Client: This site on the C-terminal domain of a TonB family protein from Enterobacterales mixes greasy side chains, charges and exposed backbone along a sheet flanked by helices. How does an antibody Fv satisfy all three?

The target is: MSGHQGWQSEVHQRIAKTKRYPRAALRYRSTGVSHIKVVLDSRGQVIAASLLNSSGTKILDKEALATISRAAPFPTPPETLLVDGRVEFIAPIVFDTTSI

The starting Fv is: VH: EVQLVQSGAEVKKPGASVKVSCKASGFLSIKYPTHWVRQRPGQGLEWIGWITTLFGHTMFDPKFQGKARITVDASISTAYLELSRLRSDDTAVYYCSRTFIYYWGQGTLVTVSS VL: AVVMTQTPLSLPVTLGQPASISCKSSQSFDGFTIGNDLNWFQQRPGQSPKRLIYLTSYKASGVPDRFSGSGSGTDFTLKISRVEAEDLGVYYCWQATSVPSTFGQGTKLEIK

Here is the predicted structure of the unmutated complex.
């Protein structure tokens, strides 16, 4: 299928592979989804990221942002997704204890 | 070349709904966030909300929650803003903007009067 | 919501002279951001807004070199090194770092 869907899948896989469940959040069985806005350059480096929607828990939100930072560089964005050499997307960072 | 073309001006009565369109040309624009912004007469810019199709989320300024709905039709590279229960103070120019607010549509005047 | 406060609201200038516009956020985005998605727009009378600066300091394509943006924390600045007649209009800052995104009130740049 097209490179857009393949790249999106690679981004999801990169995030999932890099995500760590904070020990304190596991102790309280905290779960949720943080939504992070991410801006990448043409090489997949993170040039901006921000918490757009909280998981409900600061510890998870901090880990979500840290996950984005650690995952850089992301897979090279397809040229067709770049505008002015950049791509913007919103990543859901899911914290669910059933997948530990 | 990128161009955002919005639908034409609308005149509505209080209590009606309106649906404004924003069509992109010249790039694969529907996969990027689309922002909606309004400007009431003689006033500054107000952010309404946005949609991202890559992960399928909408978010709104609280004052538009439940009043505004943002949708996309990817097959025609078009985003829509729908406003319900229109009031006279909803009279404004409504703008779409995409991809880091790089590109703005020409604006759509919505006039609400009895 | 983060309030963006622009100063001044009206800025009379002499052509050829520098101009500076301040934008301050009501809170820092500490601990939940990398970089700031702080933008500057120009709106000439009867026209759509035109982006000048994105991500605090990056000039948009086709924007003259006389425009520059800077800032960090809560304090952001747009500078015009030498004002030209075509620069007249209203300037807005806009933060897209947090939701809801918010605009400053606008600064009207006008001839003395």
């Amino acid at each position: 299928m097209s490179g857009h869907q393949g790249w999106q899948s690679e981004v999801h896989q990169r995030i999932a592979k890099t995500k760590r469940y904070p020990r304190a959040a596991l102790r309280y069985r905290s779960t949720g989804v943080s939504h992070i806005k991410v801006v990448l350059d043409s090489r997949g480096q993170v040039i901006a990221a921000s918490l757009l929607n909280s998981s409900g828990t600061k510890i998870l939100d901090k880990e979500a942002l840290a996950t984005i930072s650690r995952a850089a560089p992301f897979p090279t964005p397809p040229e067709t997704l770049l505008v002015d050499g950049r791509v913007e997307f919103i990543a859901p960072i899911v914290f669910d204890t059933t997948s530990i | 070349e990128v161009q955002l073309v919005q639908s034409g001006a609308e005149v509505k009565k209080p209590g009606a709904s309106v649906k404004v369109s924003c069509k992109a040309s010249g790039f694969l624009s529907i996969k990027y966030p689309t922002h909606w912004v309004r400007q009431r007469p003689g006033q500054g810019l107000e952010w309404i909300g946005w949609i991202t199709t890559l992960f399928g989320h909408t978010m709104f300024d609280p004052k538009f929650q439940g009043k505004a709905r943002i949708t996309v039709d990817a097959s025609i590279s078009t985003a829509y803003l729908e406003l319900s229960r229109l009031r006279s103070d909803d009279t404004a120019v409504y703008y779409c903007s995409r991809t880091f607010i790089y590109y703005w549509g020409q604006g759509t005047l919505v006039t609400v009067s009895s | 919501a983060v309030v963006m406060t622009q100063t001044p609201l009206s800025l009379p200038v002499t052509l050829g002279q520098p101009a500076s516009i301040s934008c301050k956020s009501s809170q820092s985005f500490d601990g939940f951001t990398i970089g700031n998605d702080l933008n500057w727009f120009q709106q000439r009378p009867g026209q759509s807004p035109k982006r000048l600066i994105y991500l605090t300091s990056y000039k948009a394509s086709g924007v003259p070199d006389r425009f520059s943006g800077s800032g960090s924390g809560t304090d952001f600045t747009l500078k015009i090194s030498r004002v030209e007649a075509e620069d007249l209009g209203v300037y807005y800052c806009w933060q897209a770092t947090s939701v809801p995104s918010t605009f400053g009130q606008g600064t009207k740049l006008e001839i003395k």

Consultant: Its loops need to cover the nonpolar patches while leaving polar groups with partners. Every structure and outcome here is a computer prediction, with nothing measured. H: and L: mark the antibody's heavy and light chains, each numbered sequentially, and unprefixed residues are the target's.

Client: Is binding diminished in the mutant with H:Phe55 to Asp and L:Val99 to Lys?

Consultant: Yes, it is predicted to be. In the starting design, H:Phe55 in CDR-H2 lies against His12, Phe89, Ile90, Ala91 and Pro92, while L:Val99 in CDR-L3 touches Leu52. The mutant has no reliable placement. Charges are costly to bury on nonpolar patches, so either swap could be responsible.

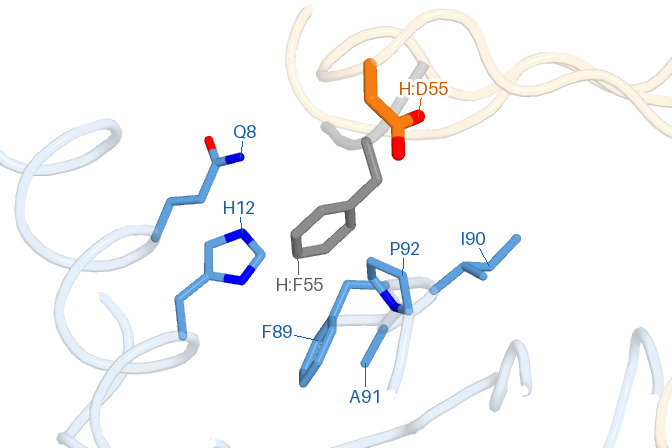
H:Phe55 to Asp, overlaid on the earlier pose near His12, Phe89 and Pro92, with the old side chain gray, the new one orange and target residues blue. The close-ups each come from a single predicted structure, whose polar contacts are dashed; only those that persist from model to model count as bonds in the text.

Client: If H:Tyr32 to Asp, H:Phe55 to Tyr and L:Thr33 to Leu were the only differences, would binding remain the same?

Consultant: No, predicted binding falls sharply. H:Tyr32 in CDR-H1 hydrogen-bonds to the backbone of Leu81 and Leu82, L:Thr33 in CDR-L1 rests on Ser50, and H:Phe55 covers the Phe89 patch. With no trustworthy pose for the mutant, the three effects cannot be separated.

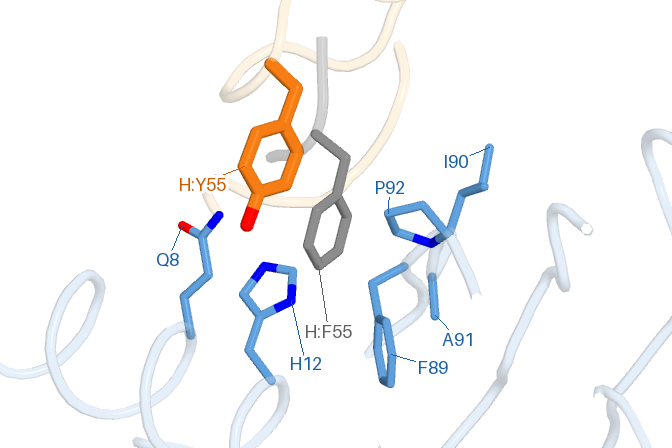
H:Phe55 to Tyr, overlaid on the earlier pose beside His12, Phe89 and Ile90.

Client: Give me a call on H:His57 to Phe with H:Tyr102 to Ser: keep, cut, or indifferent?

Consultant: Keep; computed binding improves, making this the current lead. H:Phe57 in CDR-H2 sits against His35 as the histidine does, but with a less polar ring. H:Ser102 in CDR-H3 gives up the tyrosine's contacts with Val83 and Asp84, and nearby H:Thr99 gains a hydrogen bond to Glu88. Either swap might supply the benefit.

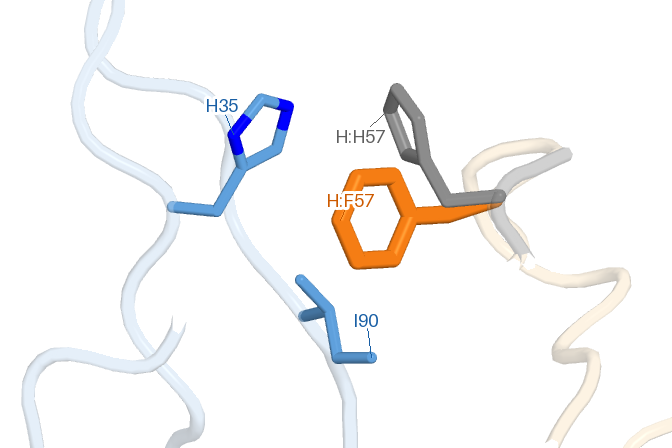
H:His57 to Phe, with His35 and Ile90.

Client: Would H:Leu54 to Val, H:Phe55 to Trp and L:Ile34 to Leu leave it binding any differently from the current lead?

Consultant: Yes, more weakly in the prediction. H:Trp55 keeps the ring's contacts and adds a hydrogen bond to His12, and L:Leu34 preserves backbone pairing with Ala49. The shorter H:Val54, however, loses Phe89 and the backbone hydrogen bond to Gln8. That is a plausible cause, though the bulkier tryptophan could also disturb the loop.

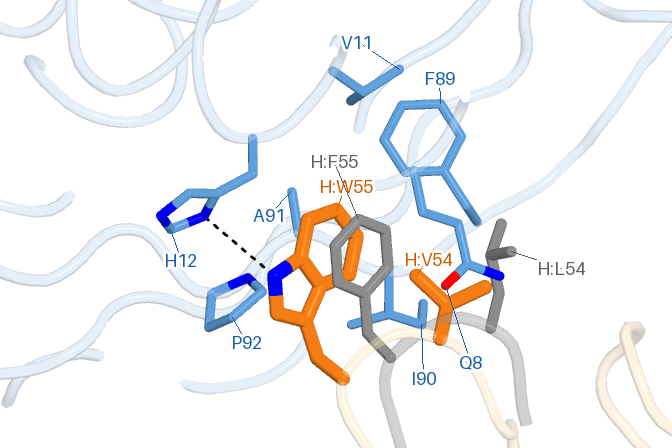
H:Phe55 to Trp and H:Leu54 to Val, near Gln8, His12 and Phe89.

Client: What would you expect from H:Phe100 to Leu, L:Ile34 to Val and L:Tyr58 to Val?

Consultant: Expect weaker binding, likely. H:Phe100 in CDR-H3 spans Val39, Val83, Arg86, Val87 and Glu88, whereas leucine reaches only Arg86 and Glu88. L:Val34 keeps its backbone bond to Ala49 but stops nestling against it, and L:Val58 in CDR-L2 hardly reaches Arg86, where the tyrosine rests. All three shrink, so lost surface coverage is a reasonable explanation.

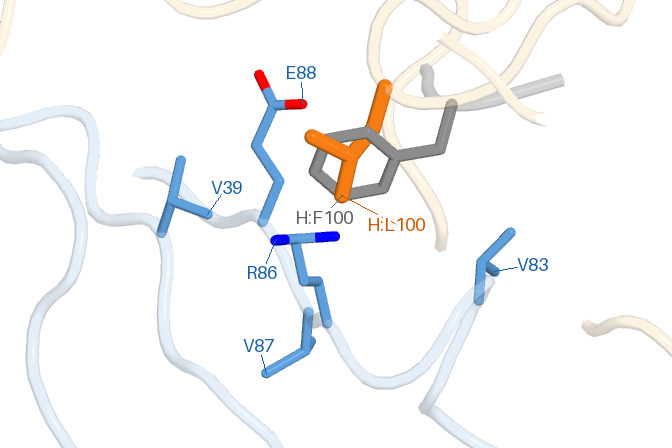
H:Phe100 to Leu, among Val39, Val83, Arg86 and Glu88.

Client: Is binding diminished with H:Pro33 to Lys and H:Thr99 to Arg?

Consultant: Yes, greatly, by the prediction. H:Pro33 grazes Glu88 and H:Thr99 hydrogen-bonds to it, but the mutant finds no dependable pose. Although positive charges might seem to suit a glutamate, two long side chains may crowd this spot and repel the target's Lys37.

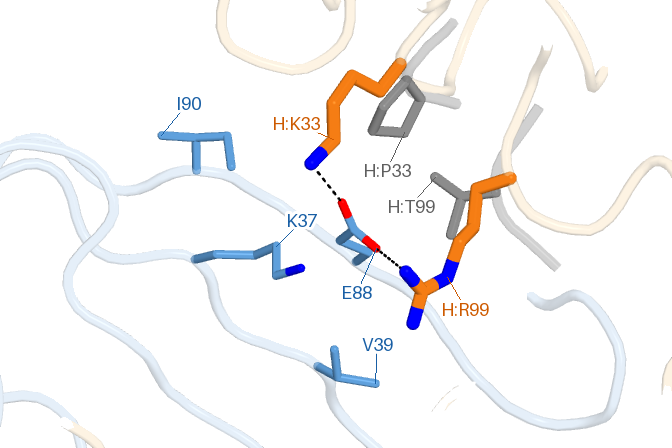
H:Thr99 to Arg and H:Pro33 to Lys, near Lys37 and Glu88.

Client: With only L:Phe32 to Leu, L:Ile34 to Pro and L:Tyr54 to Lys, would binding stay the same?

Consultant: No, modelled binding decreases. In the current lead, CDR-L1 pairs backbone to backbone with a target strand, L:Phe32 with Leu51 and L:Ile34 with Ala49. Proline has no backbone NH, and the pairing slips: L:Leu32 takes Ala49 and L:Asp30 takes Leu51. In the framework, L:Lys54 turns a hydrogen bond with Asp84 into a salt bridge but brings its charge close to Arg86. Both the slip and that repulsion may hurt.

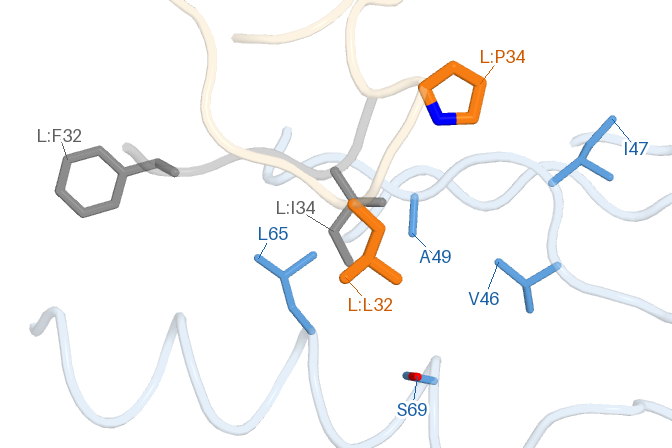
L:Phe32 to Leu and L:Ile34 to Pro near Ile47, Ala49 and Ser69, with the old binder overlaid on the new pose.

Client: H:Tyr32 to Asp by itself: keep, cut, or indifferent?

Consultant: Keep; predicted binding improves, and this becomes the current lead. Aspartate loses the hydrogen bond to Leu81's backbone and only brushes Leu81 and Val83, while H:Leu54 gains Leu81 and H:Phe55 gains Val11. Removing the ring may let CDR-H2 settle, but the contacts don't fully explain the gain, since H:Thr99 also loses its bond to Glu88. The earlier triple mutant containing this swap probably suffered from its other changes.

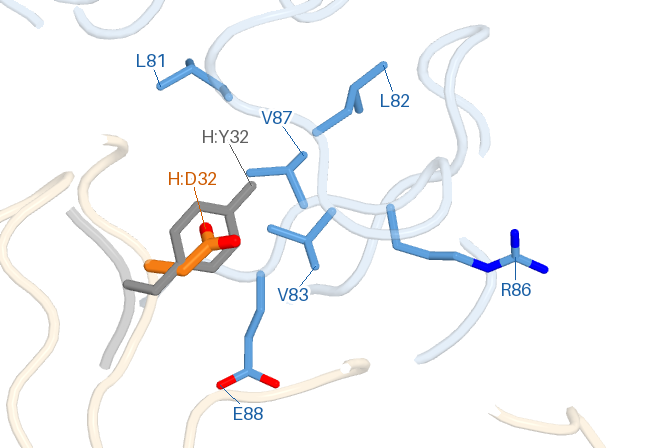
H:Tyr32 to Asp, beside Leu81, Leu82 and Val83.

Client: Would L:Phe32 to Gly with L:Ala96 to Ile make it bind any differently?

Consultant: Yes, the model has it binding more weakly. L:Phe32 pairs with Leu51's backbone and lays its ring against Leu51, Lys58, Asp61 and Lys62. Glycine loses all that and merely skims Leu65. L:Ile96 in CDR-L3 retains the backbone hydrogen bond to Lys37, so suspicion falls on the glycine.

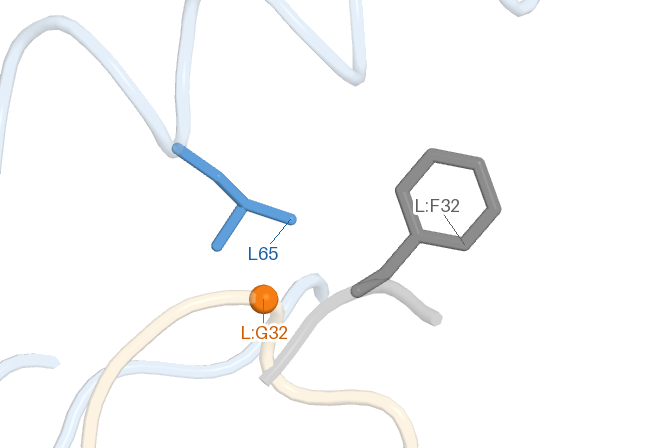
L:Phe32 to Gly near Leu65, with the old binder overlaid on the new pose.

Client: What would you expect from H:Phe55 to Thr together with L:Phe32 to Gly?

Consultant: Expect much weaker binding. H:Phe55 covers Gln8, Val11 and Phe89 in the current lead, and threonine holds no lasting contact. L:Gly32 again abandons Leu51 and the adjoining helix, so aromatic contacts vanish from two separate parts of the site.

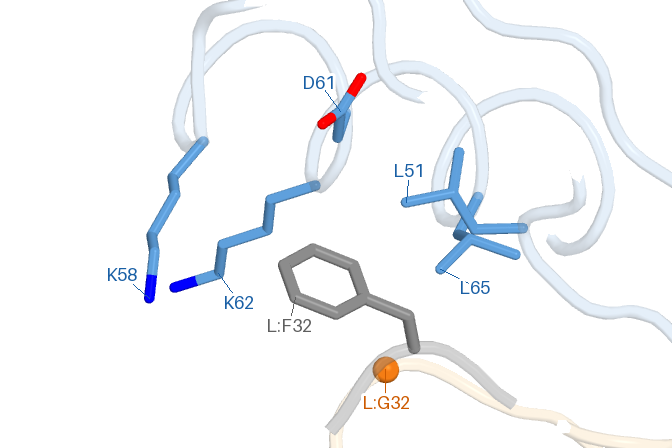
L:Phe32 to Gly, with Leu51, Lys58, Asp61 and Lys62.

Client: Is binding diminished by L:Phe32 to Gly alone?

Consultant: Yes, the predicted loss is large. The ring contacts and Leu51 pairing disappear, and farther away L:Tyr54 loses its bond to Asp84 and L:Tyr58 leaves Arg86. I infer that the ring steadies the light chain on the target, which flexible glycine cannot do. The contacts don't show why the loss is milder alongside L:Ile96.

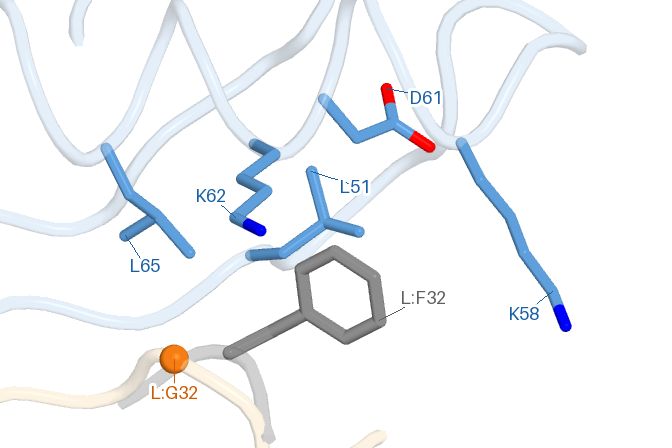
L:Phe32 to Gly, facing Leu51, Lys62 and Leu65.

Client: If L:Thr97 to Ser were the only difference, would binding remain the same?

Consultant: Yes, about the same in the prediction, so the current lead stays. The backbone hydrogen bond from this CDR-L3 position to Ser50 fades to light contact with Lys37, Ser50, Leu51 and Leu52, while H:Lys31 gains a bond to Leu82's backbone. Threonine's methyl group seems dispensable.

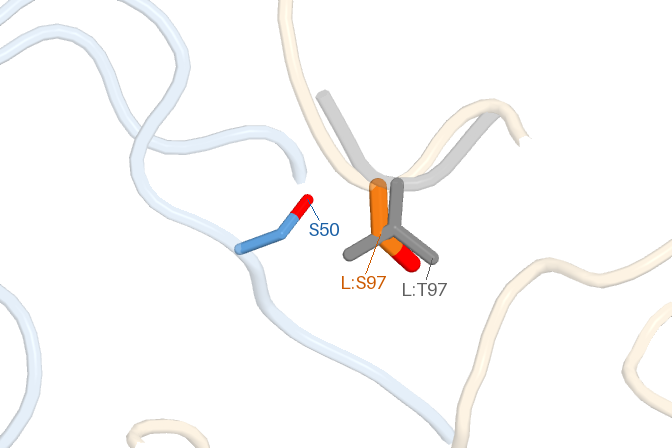
L:Thr97 to Ser, next to Ser50.

Client: Your call on H:Thr52 to Val, H:Phe55 to Asn and H:Phe100 to Glu?

Consultant: Cut; computed binding worsens severely, and no credible pose emerges. H:Thr52 in CDR-H2 touches Ile90, and both phenylalanines cover partly nonpolar surfaces. Polar replacements probably suit those poorly, and H:Glu100 would sit near Glu88, but no single swap can be blamed.

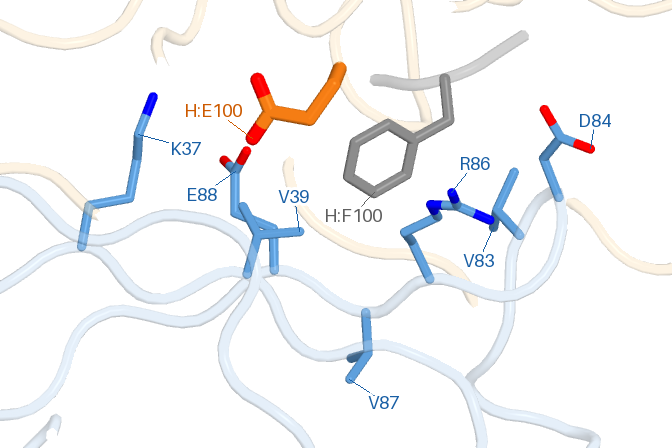
H:Phe100 to Glu, overlaid on the earlier pose near Val39, Arg86 and Glu88.

Client: Would H:Asp32 to Asn, L:Tyr58 to Phe and L:Ala96 to Leu change how it binds?

Consultant: Yes, it is predicted to bind more strongly and becomes the current lead. Neutral H:Asn32 settles against Val83, which the aspartate only brushes. L:Phe58 keeps Arg86 and adds Ile47, while L:Leu96 preserves the backbone bond to Lys37. Shedding a charge and a hydroxyl beside nonpolar residues may help, though the credit belongs to the set.

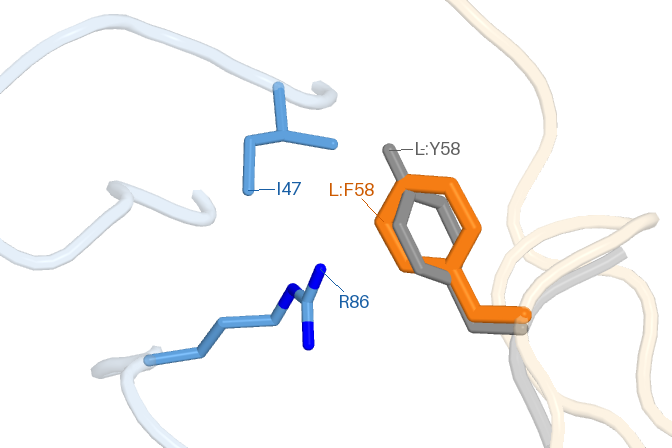
L:Tyr58 to Phe, with Ile47 and Arg86.

Client: What would you expect from H:Lys31 to Thr?

Consultant: Expect roughly unchanged binding, so the lysine stays. In CDR-H1 it touches His4 and Leu81, and threonine keeps only Leu81. Its charge and length apparently matter little here.

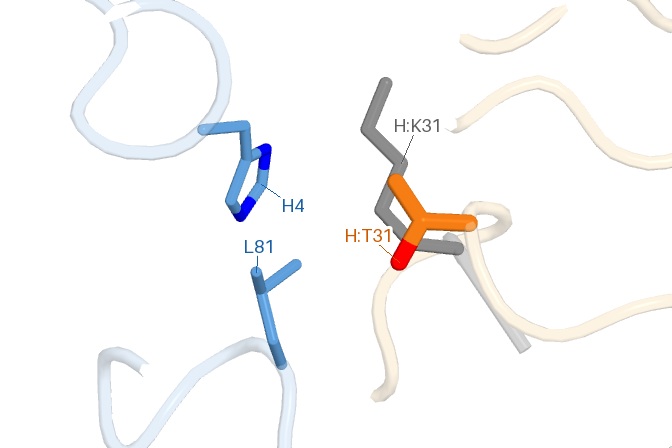
H:Lys31 to Thr, near His4 and Leu81.

Client: Is binding diminished by H:Thr52 to Leu?

Consultant: Yes, heavily, according to the model. Threonine only just meets Ile90, and leucine presses on both Phe89 and Ile90. Yet H:Leu54 loses Gln8, H:Thr99 loses Glu88 and H:Phe100 loses Val87. The larger side chain probably wedges its neighbors away from the target.

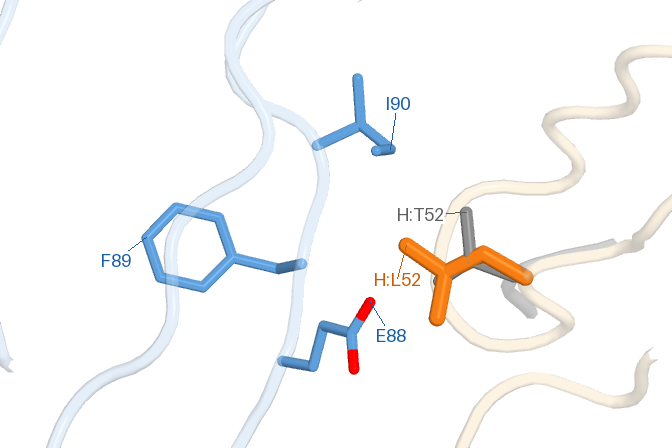
H:Thr52 to Leu, against Glu88, Phe89 and Ile90.

Client: Which design comes out best overall?

Consultant: The current lead, which differs from the start by H:Tyr32 to Asn, H:His57 to Phe, H:Tyr102 to Ser, L:Tyr58 to Phe and L:Ala96 to Leu. Its predicted binding is far better, with moderate confidence in the modelled interface.

Its sequence is: VH: EVQLVQSGAEVKKPGASVKVSCKASGFLSIKNPTHWVRQRPGQGLEWIGWITTLFGFTMFDPKFQGKARITVDASISTAYLELSRLRSDDTAVYYCSRTFISYWGQGTLVTVSS VL: AVVMTQTPLSLPVTLGQPASISCKSSQSFDGFTIGNDLNWFQQRPGQSPKRLIYLTSFKASGVPDRFSGSGSGTDFTLKISRVEAEDLGVYYCWQLTSVPSTFGQGTKLEIK

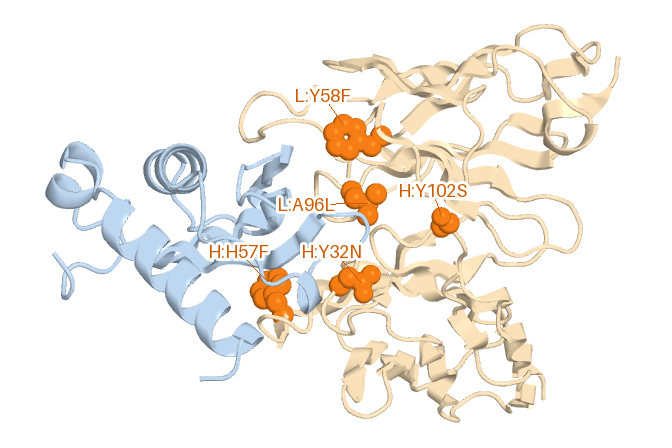
The whole final complex, with the target pale blue, the binder pale orange and side chains that differ from the start as orange spheres.

Client: So what does this target want from a binder?

Consultant: The predictions favor CDR-L1 pairing with the backbone of Ala49 and Leu51, with L:Ile34 on that strand and the ring of L:Phe32 against the neighboring helix. They also favor H:Leu54 at Gln8, H:Phe55 at Phe89 and H:Phe100 across Val83 and Arg86 to Glu88, although the evidence for those comes from combined swaps. L:Asp37 supplies a salt bridge to Lys37, never varied here.

Around that core, they favor a small residue at H:52, a compact polar one at H:32, and phenylalanine at H:57 and L:58, those two rings arriving with other swaps. H:31 and L:97 each tolerate a smaller polar side chain. The clearest things to avoid are glycine at L:32 and leucine's bulk at H:52. More tentatively, avoid proline in the paired stretch of CDR-L1, charges on the nonpolar patches, and long positive side chains crowded around Glu88.